Side-chain substitutions in an antibody Fv against a phage major capsid protein

The target is a phage major capsid protein from a Verrucomicrobiota bacterium, possibly a single domain of it: MANIDFTGIERQMEDLAKTLFKDFVDQAREDGLQFLKDSKQTFLERTGQFERHEISETNYKNGLLNLAALAKMERLKREGLAQVSVDKFTNGVINILIDAGLKAIA

The starting Fv, numbered sequentially along each chain, is: VH: QVQLVQSGAEVAKPGTSVKLSCKASGYTFTNAFMQWVKQRPGQGLEWIGTINPVKGYTGYAQKFQGKATLTADKSSKTVYMHLSSLASEDSAVYYCARPKGKFLHGFAYWGQGTSVTVSS VL: DIVMTQSHLSMSTSLGDPVSITCKASQDIGDDVAWYQQKPGQSPRRLIYSASTRDIGVPDRFTGSGAGTDFTFTISSVQAEDLAVYYCQQYDTQPYTFGGGTKLEIK

Predicted complex (target, then binder):
Amino acid sequence: MANIDFTGIERQMEDLAKTLFKDFVDQAREDGLQFLKDSKQTFLERTGQFERHEISETNYKNGLLNLAALAKMERLKREGLAQVSVDKFTNGVINILIDAGLKAIA
Amino acid sequence: QVQLVQSGAEVAKPGTSVKLSCKASGYTFTNAFMQWVKQRPGQGLEWIGTINPVKGYTGYAQKFQGKATLTADKSSKTVYMHLSSLASEDSAVYYCARPKGKFLHGFAYWGQGTSVTVSS
Amino acid sequence: DIVMTQSHLSMSTSLGDPVSITCKASQDIGDDVAWYQQKPGQSPRRLIYSASTRDIGVPDRFTGSGAGTDFTFTISSVQAEDLAVYYCQQYDTQPYTFGGGTKLEIK
């Protein structure tokens, strides 16, 4: 199994939250941590499959994009933020995961 | 220049086994998977399985589990396929093949093929 | 297992004419398709990968298209040296399955 730096992933997610949400950074951070927790098992399973060439890079990336379905983002939604802003954060966190998986296998 | 060079033709009796080899030369060996493909006379291509000689990962098509066993010697850049309990349906040309880079985009490099003939 | 179906076992064409060979996947495989040419007595040669990307040194007359489940390989102007069997292959998910092959014959 590739060595995944989850501490680094969390830091990158927190930096993204700061970049996207001036007044709602704490809400974004907590929603992002919950999303990472909910995604971790699937992310590790897919990354292992990719490392073993059981699935292609394209399959891996597309499969990880489907993690968006696990994103609750309840705190950000309660603040009434536009859905496009919540989606931008969700997709940004998924891209952090994809980049981490590709880097770990390199 | 990447080359995959396979061992010579085999003639074997039913019930015996053979071990085929595939040696890589040129720059091809970093984190690469080697594939094995079967082609019976006048028939299509069948994927047998894959091996990563650096990491030790293997994968097999279900039809070939128990029939084919893949091993590797990473210091010599050679992979091997052992075929057991040979029968007439195992008579075929066997190719090794691999992708060009780290990621799978089909098989860019192919060996010349090894003919296996199982005859009574 | 993902089944790759080439509906034509053989096709006959004239020199200079276009020909298209089709391949259907039993499930959505994105663009994870390669096309191979195998001339008599030779190893397969990859011509196309990622459904539409030509390998280095592959002439422009060879093209590929499609995504999802329906894929097409086209030779825009058939040459004598194109006499071969053409195979599609999916590499989306193991086992990496091939189509049954389509033999191109030149009239």

All structures and outcomes described here come from computation, and none has been checked by experiment.

The first step changes F to Y at VH position 33, in CDR-H1, and is predicted to be damaging. The original phenylalanine rests against target R52 and H53, whereas the tyrosine variant cannot be placed on the target with confidence. The added hydroxyl may be awkward to accommodate, although no reliable structure shows why. The starting design remains the current lead.

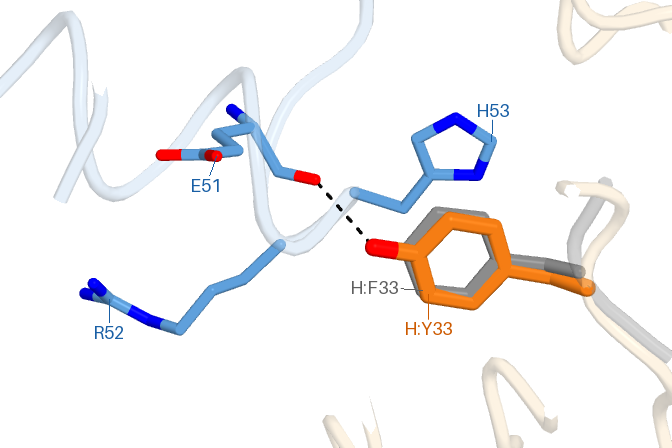
VH F33Y beside target E51, R52 and H53, with the old side chain in gray, the new one in orange and target residues in blue. Each close-up shows one of several predicted models, with close polar atoms joined by dashes; some don't hold up in repeat predictions, and the text doesn't count them.

With Y to H at VH position 57, in CDR-H2, the modelled interface deteriorates. Tyrosine hydrogen-bonds to target E51 and lies against both E51 and R52, while histidine retains only the contact with R52. The shorter side chain probably cannot reach the glutamate, so tyrosine stays.

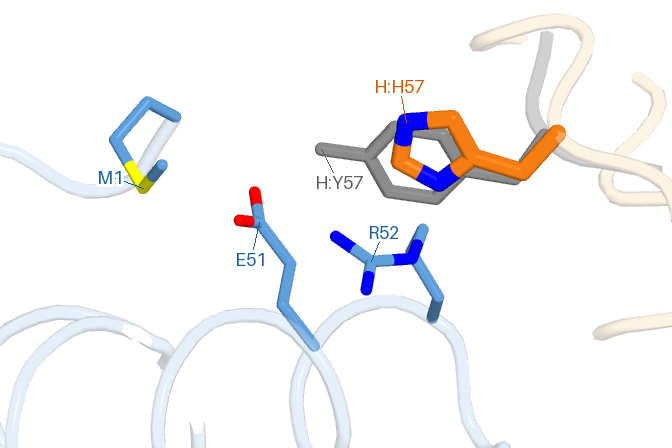
VH Y57H with target M1, E51 and R52.

Changing F to M at VH position 33 together with L to Y at VH position 104, in CDR-H3, is predicted to be harmful. In the current lead, VH F33 meets target R52 and H53, and VH L104 grazes H53. The variant has no dependable binding geometry, leaving it unclear whether the lost ring or the added bulk is responsible. Neither substitution is kept.

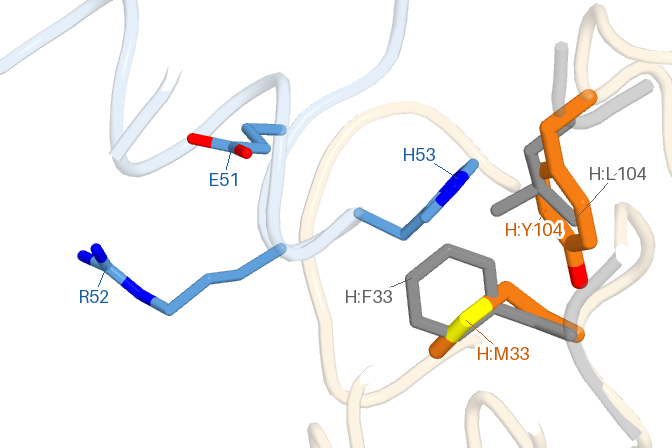
VH F33M and L104Y with target E51, R52 and H53.

The next step combines F to S at position 33, Y to R at position 57 and F to T at position 103, all in VH. By the model, this variant is far less likely to bind. The original rings together cover target F50 through H53 and reach E57, and without them no convincing complex emerges. Arginine could in principle pair with target E51, but that possibility does not rescue the combination, which is discarded.

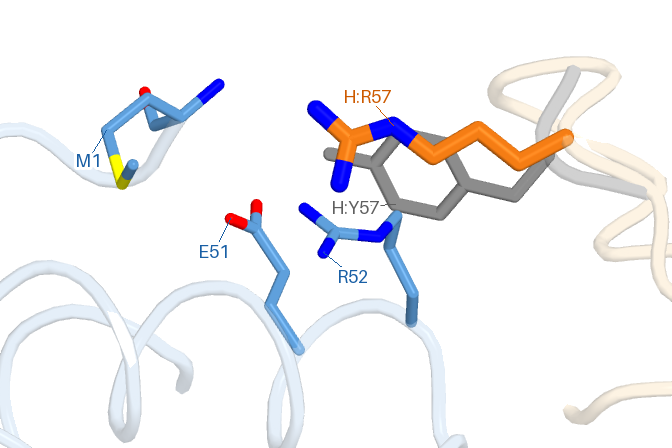
VH Y57R, laid onto the earlier design's pose, with target M1, E51 and R52.

Substituting G to F at VL position 30, in CDR-L1, is predicted to be advantageous. Glycine makes no persistent contact with the target, whereas phenylalanine lies across target T58, N59 and N62 on a helix. These residues are polar, but their side chains still offer surface for a ring to cover. That extra packing apparently outweighs the loss of a backbone hydrogen bond between VL D92 and target N59, and the variant becomes the current lead.

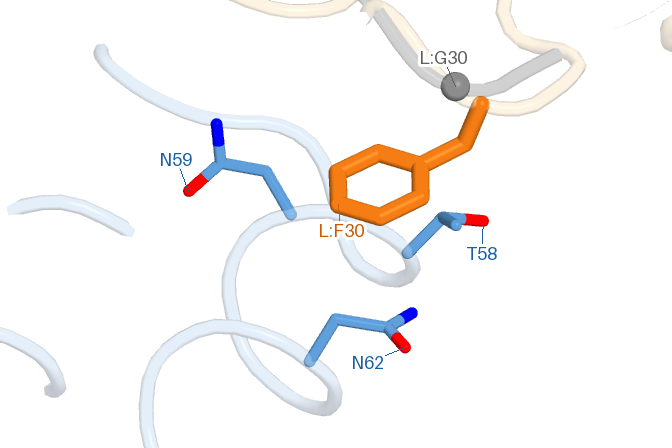
VL G30F with target T58, N59 and N62.

A step comprising F to R at VH position 33, Y to W at VH position 57 and D to N at VL position 32 is predicted to be severely damaging. It alters the rings beside target E51 to H53, along with a CDR-L1 aspartate that hydrogen-bonds to target S56. The model finds no trustworthy arrangement for the variant, so the individual effects cannot be separated. The current lead stands.

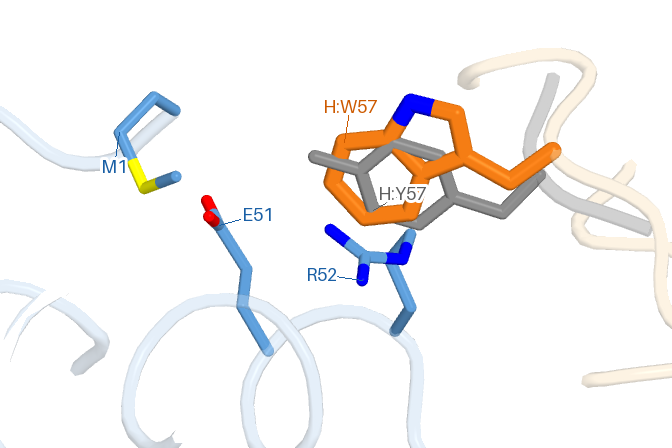
VH Y57W with target M1, E51 and R52.

When D to N at VL position 92 is paired with Y to F at VL position 96, both in CDR-L3, the modelled interface improves. Asparagine preserves the aspartate's main-chain pairing with target S56, as well as its hydrogen bonding and packing with target N59, and it restores the backbone hydrogen bond to N59. Phenylalanine gives up the tyrosine's bond to the backbone of target H53 and only brushes H53 and E54. VL F30 also loses its contact with target N59. A neutral amide may suit this site better than a carboxylate, but neither substitution is tested alone. Both pass into the current lead.

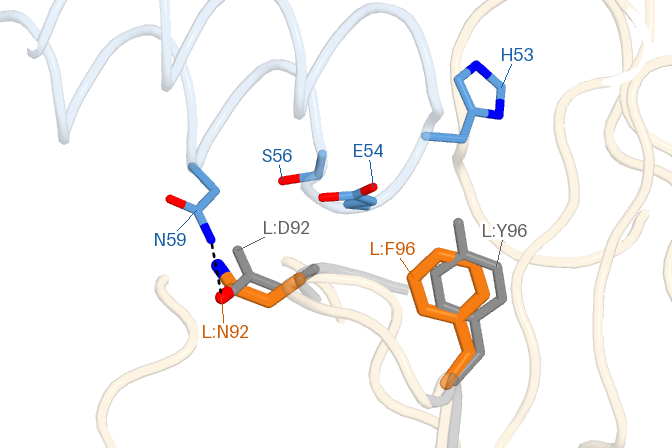
VL D92N and Y96F with target H53, E54, S56 and N59.

Replacing D with M at VL position 32 and F with R at VL position 96 makes the Fv much less likely to bind, by the model. VL D32 by now hydrogen-bonds to both target S56 and T58, a role methionine cannot fill. Arginine, meanwhile, puts a long, charged side chain where phenylalanine sat lightly against target H53 and E54. Either could explain why the complex becomes uncertain, and both are dropped.

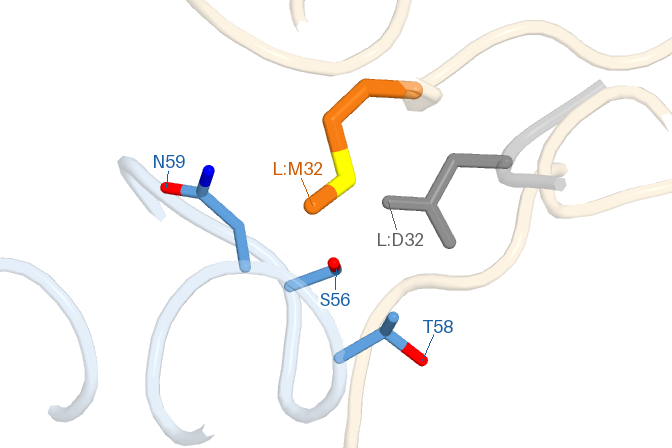
VL D32M with target S56, T58 and N59.

The substitution T to S at VL position 93, in CDR-L3, is predicted to be tolerated, with essentially no change. Threonine hydrogen-bonds to target N59, while serine makes only glancing contact with target E54, I55 and N59. The bond therefore seems dispensable, perhaps because VL N92 also holds N59. With nothing gained, threonine is retained.

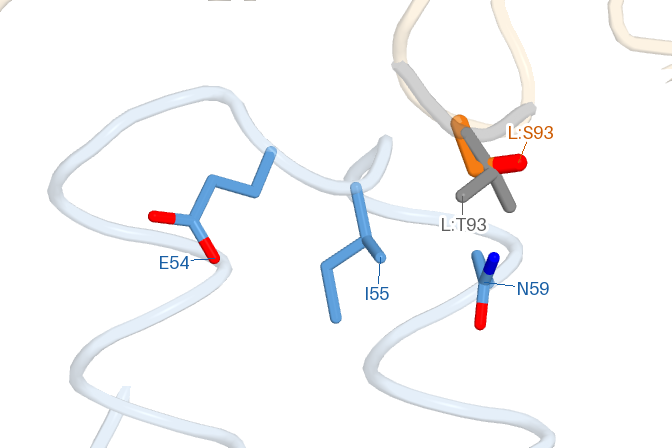
VL T93S with target E54, I55 and N59.

The modelled interface deteriorates sharply with Y to L at VH position 57 and D to L at VL position 32. Leucine can reproduce neither the tyrosine's hydrogen bond to target E51 nor the aspartate's bonds to target S56 and T58, and the variant cannot be positioned reliably. Removing polar anchors from both chains is a plausible cause. The current lead is unchanged.

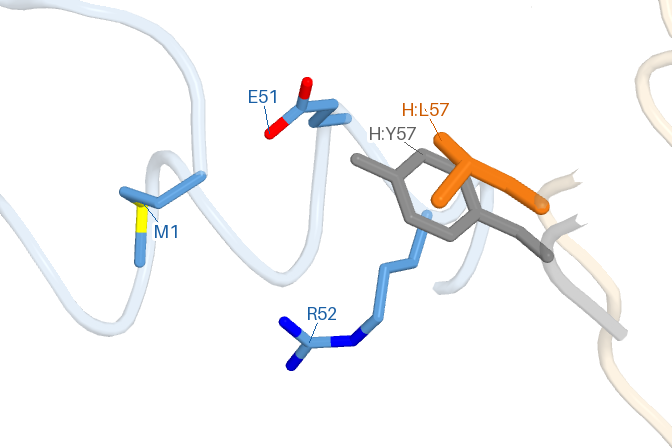
VH Y57L with target M1, E51 and R52.

Changing D to S at VL position 31, in CDR-L1, is predicted to be harmless but brings no benefit. The aspartate only skims target T58, and serine has no lasting target contact. Unlike its neighbour VL D32, this residue appears peripheral. Aspartate remains in the current lead.

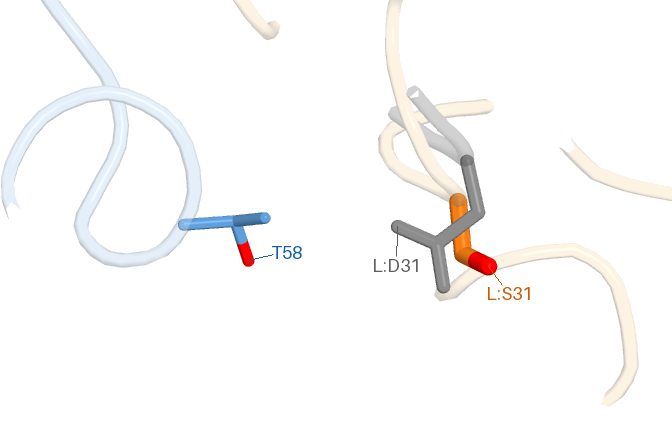
VL D31S with target T58.

Next come F to L at VH position 33, F to L at VL position 30 and D to T at VL position 32, which together are predicted to be very harmful. The rings they remove lie against target R52 and H53 and against target T58 and N62, respectively, and the aspartate bonds to target S56 and T58. No credible complex is obtained, suggesting that hydrophobic or polar character alone does not make up for the changes in shape and charge. None is carried forward.

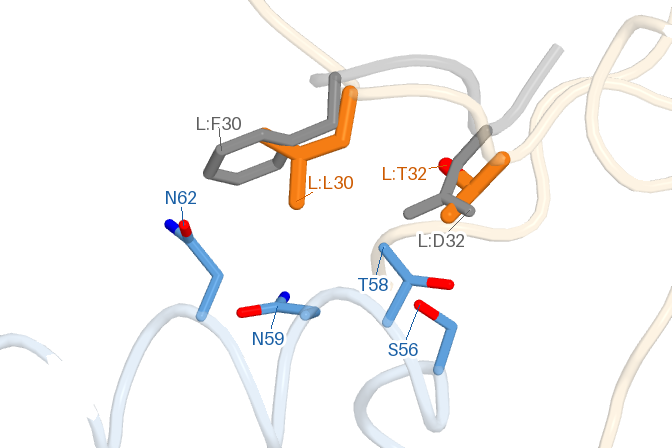
VL F30L and D32T with target S56, T58, N59 and N62.

Combining F to Y at VH position 33, L to T at VH position 104 and T to D at VL position 93 is predicted to be damaging. Here the tyrosine does find a place, keeping the contacts with target R52 and H53 and adding a hydrogen bond to the backbone of E51. VH T104 loses the leucine's slight touch on target H53, and VL D93 loses the threonine's bond to target N59. Around target H53, a hydrogen bond from VH Q35 and packing from VH T50 and VL F96 appear, while the backbone bond from VH K102 disappears. New contacts thus need not make a better interface, and the current lead is kept.

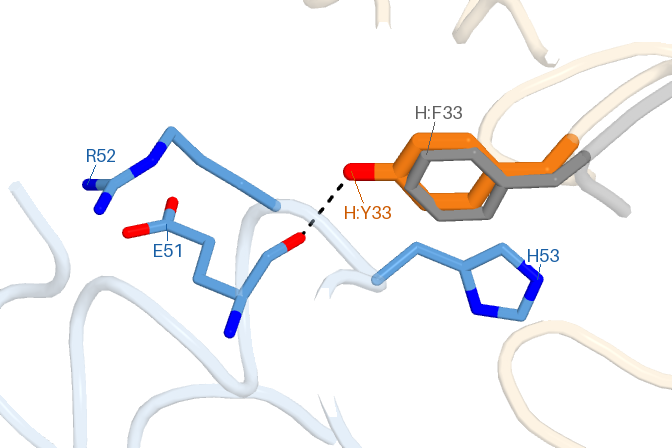
VH F33Y with target E51, R52 and H53.

The single substitution L to V at VH position 104 leaves the modelled interface about as good as before. Valine settles against target H53, which leucine only grazes. The closer contact brings no evident advantage, suggesting that either aliphatic side chain will serve, and leucine stays.

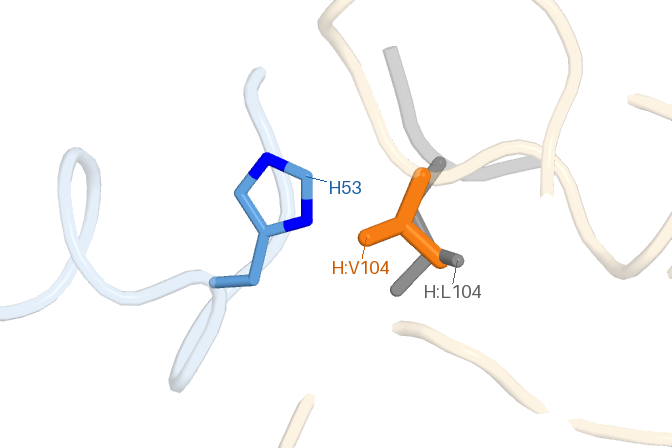
VH L104V with target H53.

With F to Q at VH position 103, N to Q at VL position 92 and F to M at VL position 96, the Fv is less likely to bind, by the model. VH Q103 trades ring packing against target F50 for a hydrogen bond to target E57. VL Q92 keeps most of the asparagine's interactions but loses the backbone bond to target N59, and VL M96 remains as marginal as phenylalanine. Nearby, VL T93 switches its hydrogen bond from target N59 to the backbone of E54, and VL Q94 stops packing against target H53. Uncovering F50 may be costly, though that substitution is not isolated. The set is rejected.

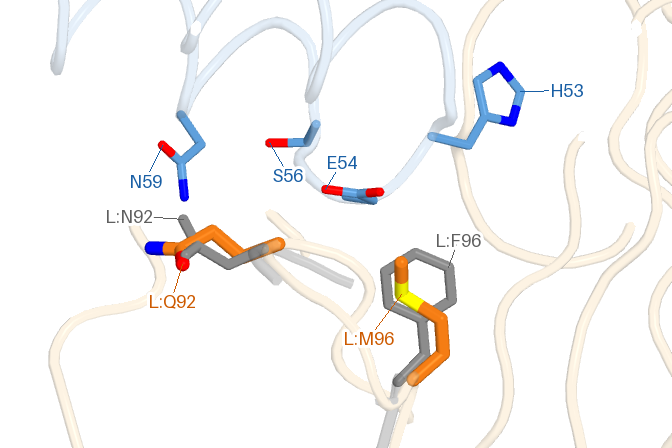
VL N92Q and F96M with target H53, E54, S56 and N59.

A step with P to E at VH position 99 and H to S at VH position 105, both in CDR-H3, plus D to E at VL position 31, is predicted to be helpful. VH E99 just reaches target H53, where proline had no steady contact. VH position 105 stays off the target, and VL E31 skims target T58 as aspartate did. These contacts explain little, but VH L104 now lies against target S56, so a subtle adjustment of CDR-H3 may contribute. All three substitutions enter the current lead.

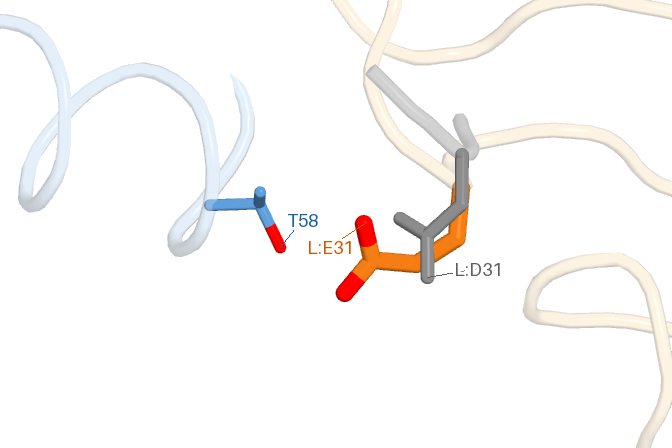
VL D31E with target T58.

Introducing F to L at VH position 103, T to V at VL position 93 and Q to S at VL position 94 is predicted to be tolerated, without net gain. Leucine still covers target F50 and also reaches E57. Valine exchanges the hydrogen bond to target N59 for nonpolar contact with target I55. Serine loses the glutamine's interactions with target H53 but preserves its packing and main-chain pairing with target E54. Gains and losses may roughly cancel, and the current lead is retained.

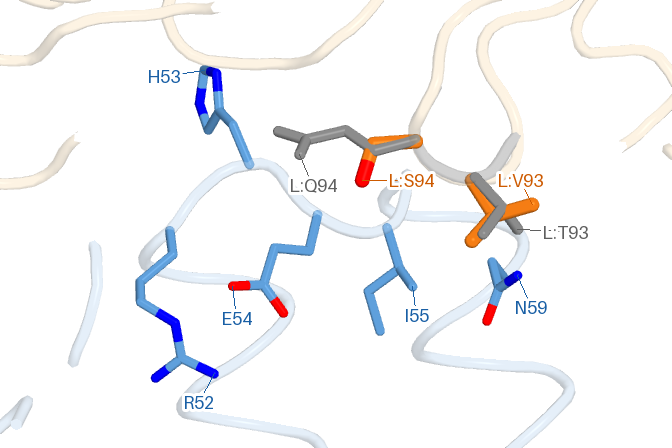
VL Q94S and T93V with target R52, H53, E54, I55 and N59.

The best design overall carries VH P99E and H105S with VL G30F, D31E, D92N and Y96F. Its interface is modelled with confidence, and it is predicted to be far more likely to bind than the starting Fv. Its sequence is: VH: QVQLVQSGAEVAKPGTSVKLSCKASGYTFTNAFMQWVKQRPGQGLEWIGTINPVKGYTGYAQKFQGKATLTADKSSKTVYMHLSSLASEDSAVYYCAREKGKFLSGFAYWGQGTSVTVSS VL: DIVMTQSHLSMSTSLGDPVSITCKASQDIFEDVAWYQQKPGQSPRRLIYSASTRDIGVPDRFTGSGAGTDFTFTISSVQAEDLAVYYCQQYNTQPFTFGGGTKLEIK

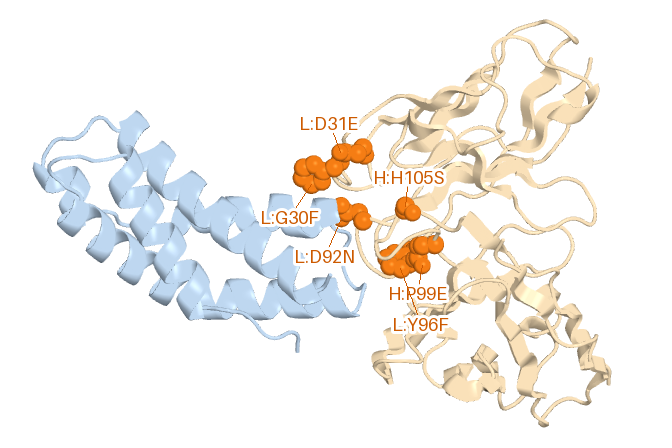
The final complex, with the target in pale blue, the binder in pale orange and side chains that differ from the start as orange spheres.

The predictions favor a binder that covers the target from F50 to N62, with rings on the flanking helices and hydrogen bonds along the intervening loop. On VH, they favor F33 against target R52 and H53, Y57 reaching target E51, a hydrophobic residue at position 103 over target F50, and an aliphatic one at position 104 near target H53. On VL, they favor F30 against target T58 and N62, D32 bonding to target S56 and T58, and N92, introduced alongside F96, engaging target S56 and N59. Backbone hydrogen bonds from VH K102 to target H53 and from VL position 94 to target E54 complete the interface, while VL positions 31 and 93 allow some variation.

The predictions argue against replacing VH F33, VH Y57 or VL D32, since every variant that does so fares worse, although VL D32 is only ever changed in combination. They also caution against giving up established packing or anchoring bonds merely to gain a new polar contact.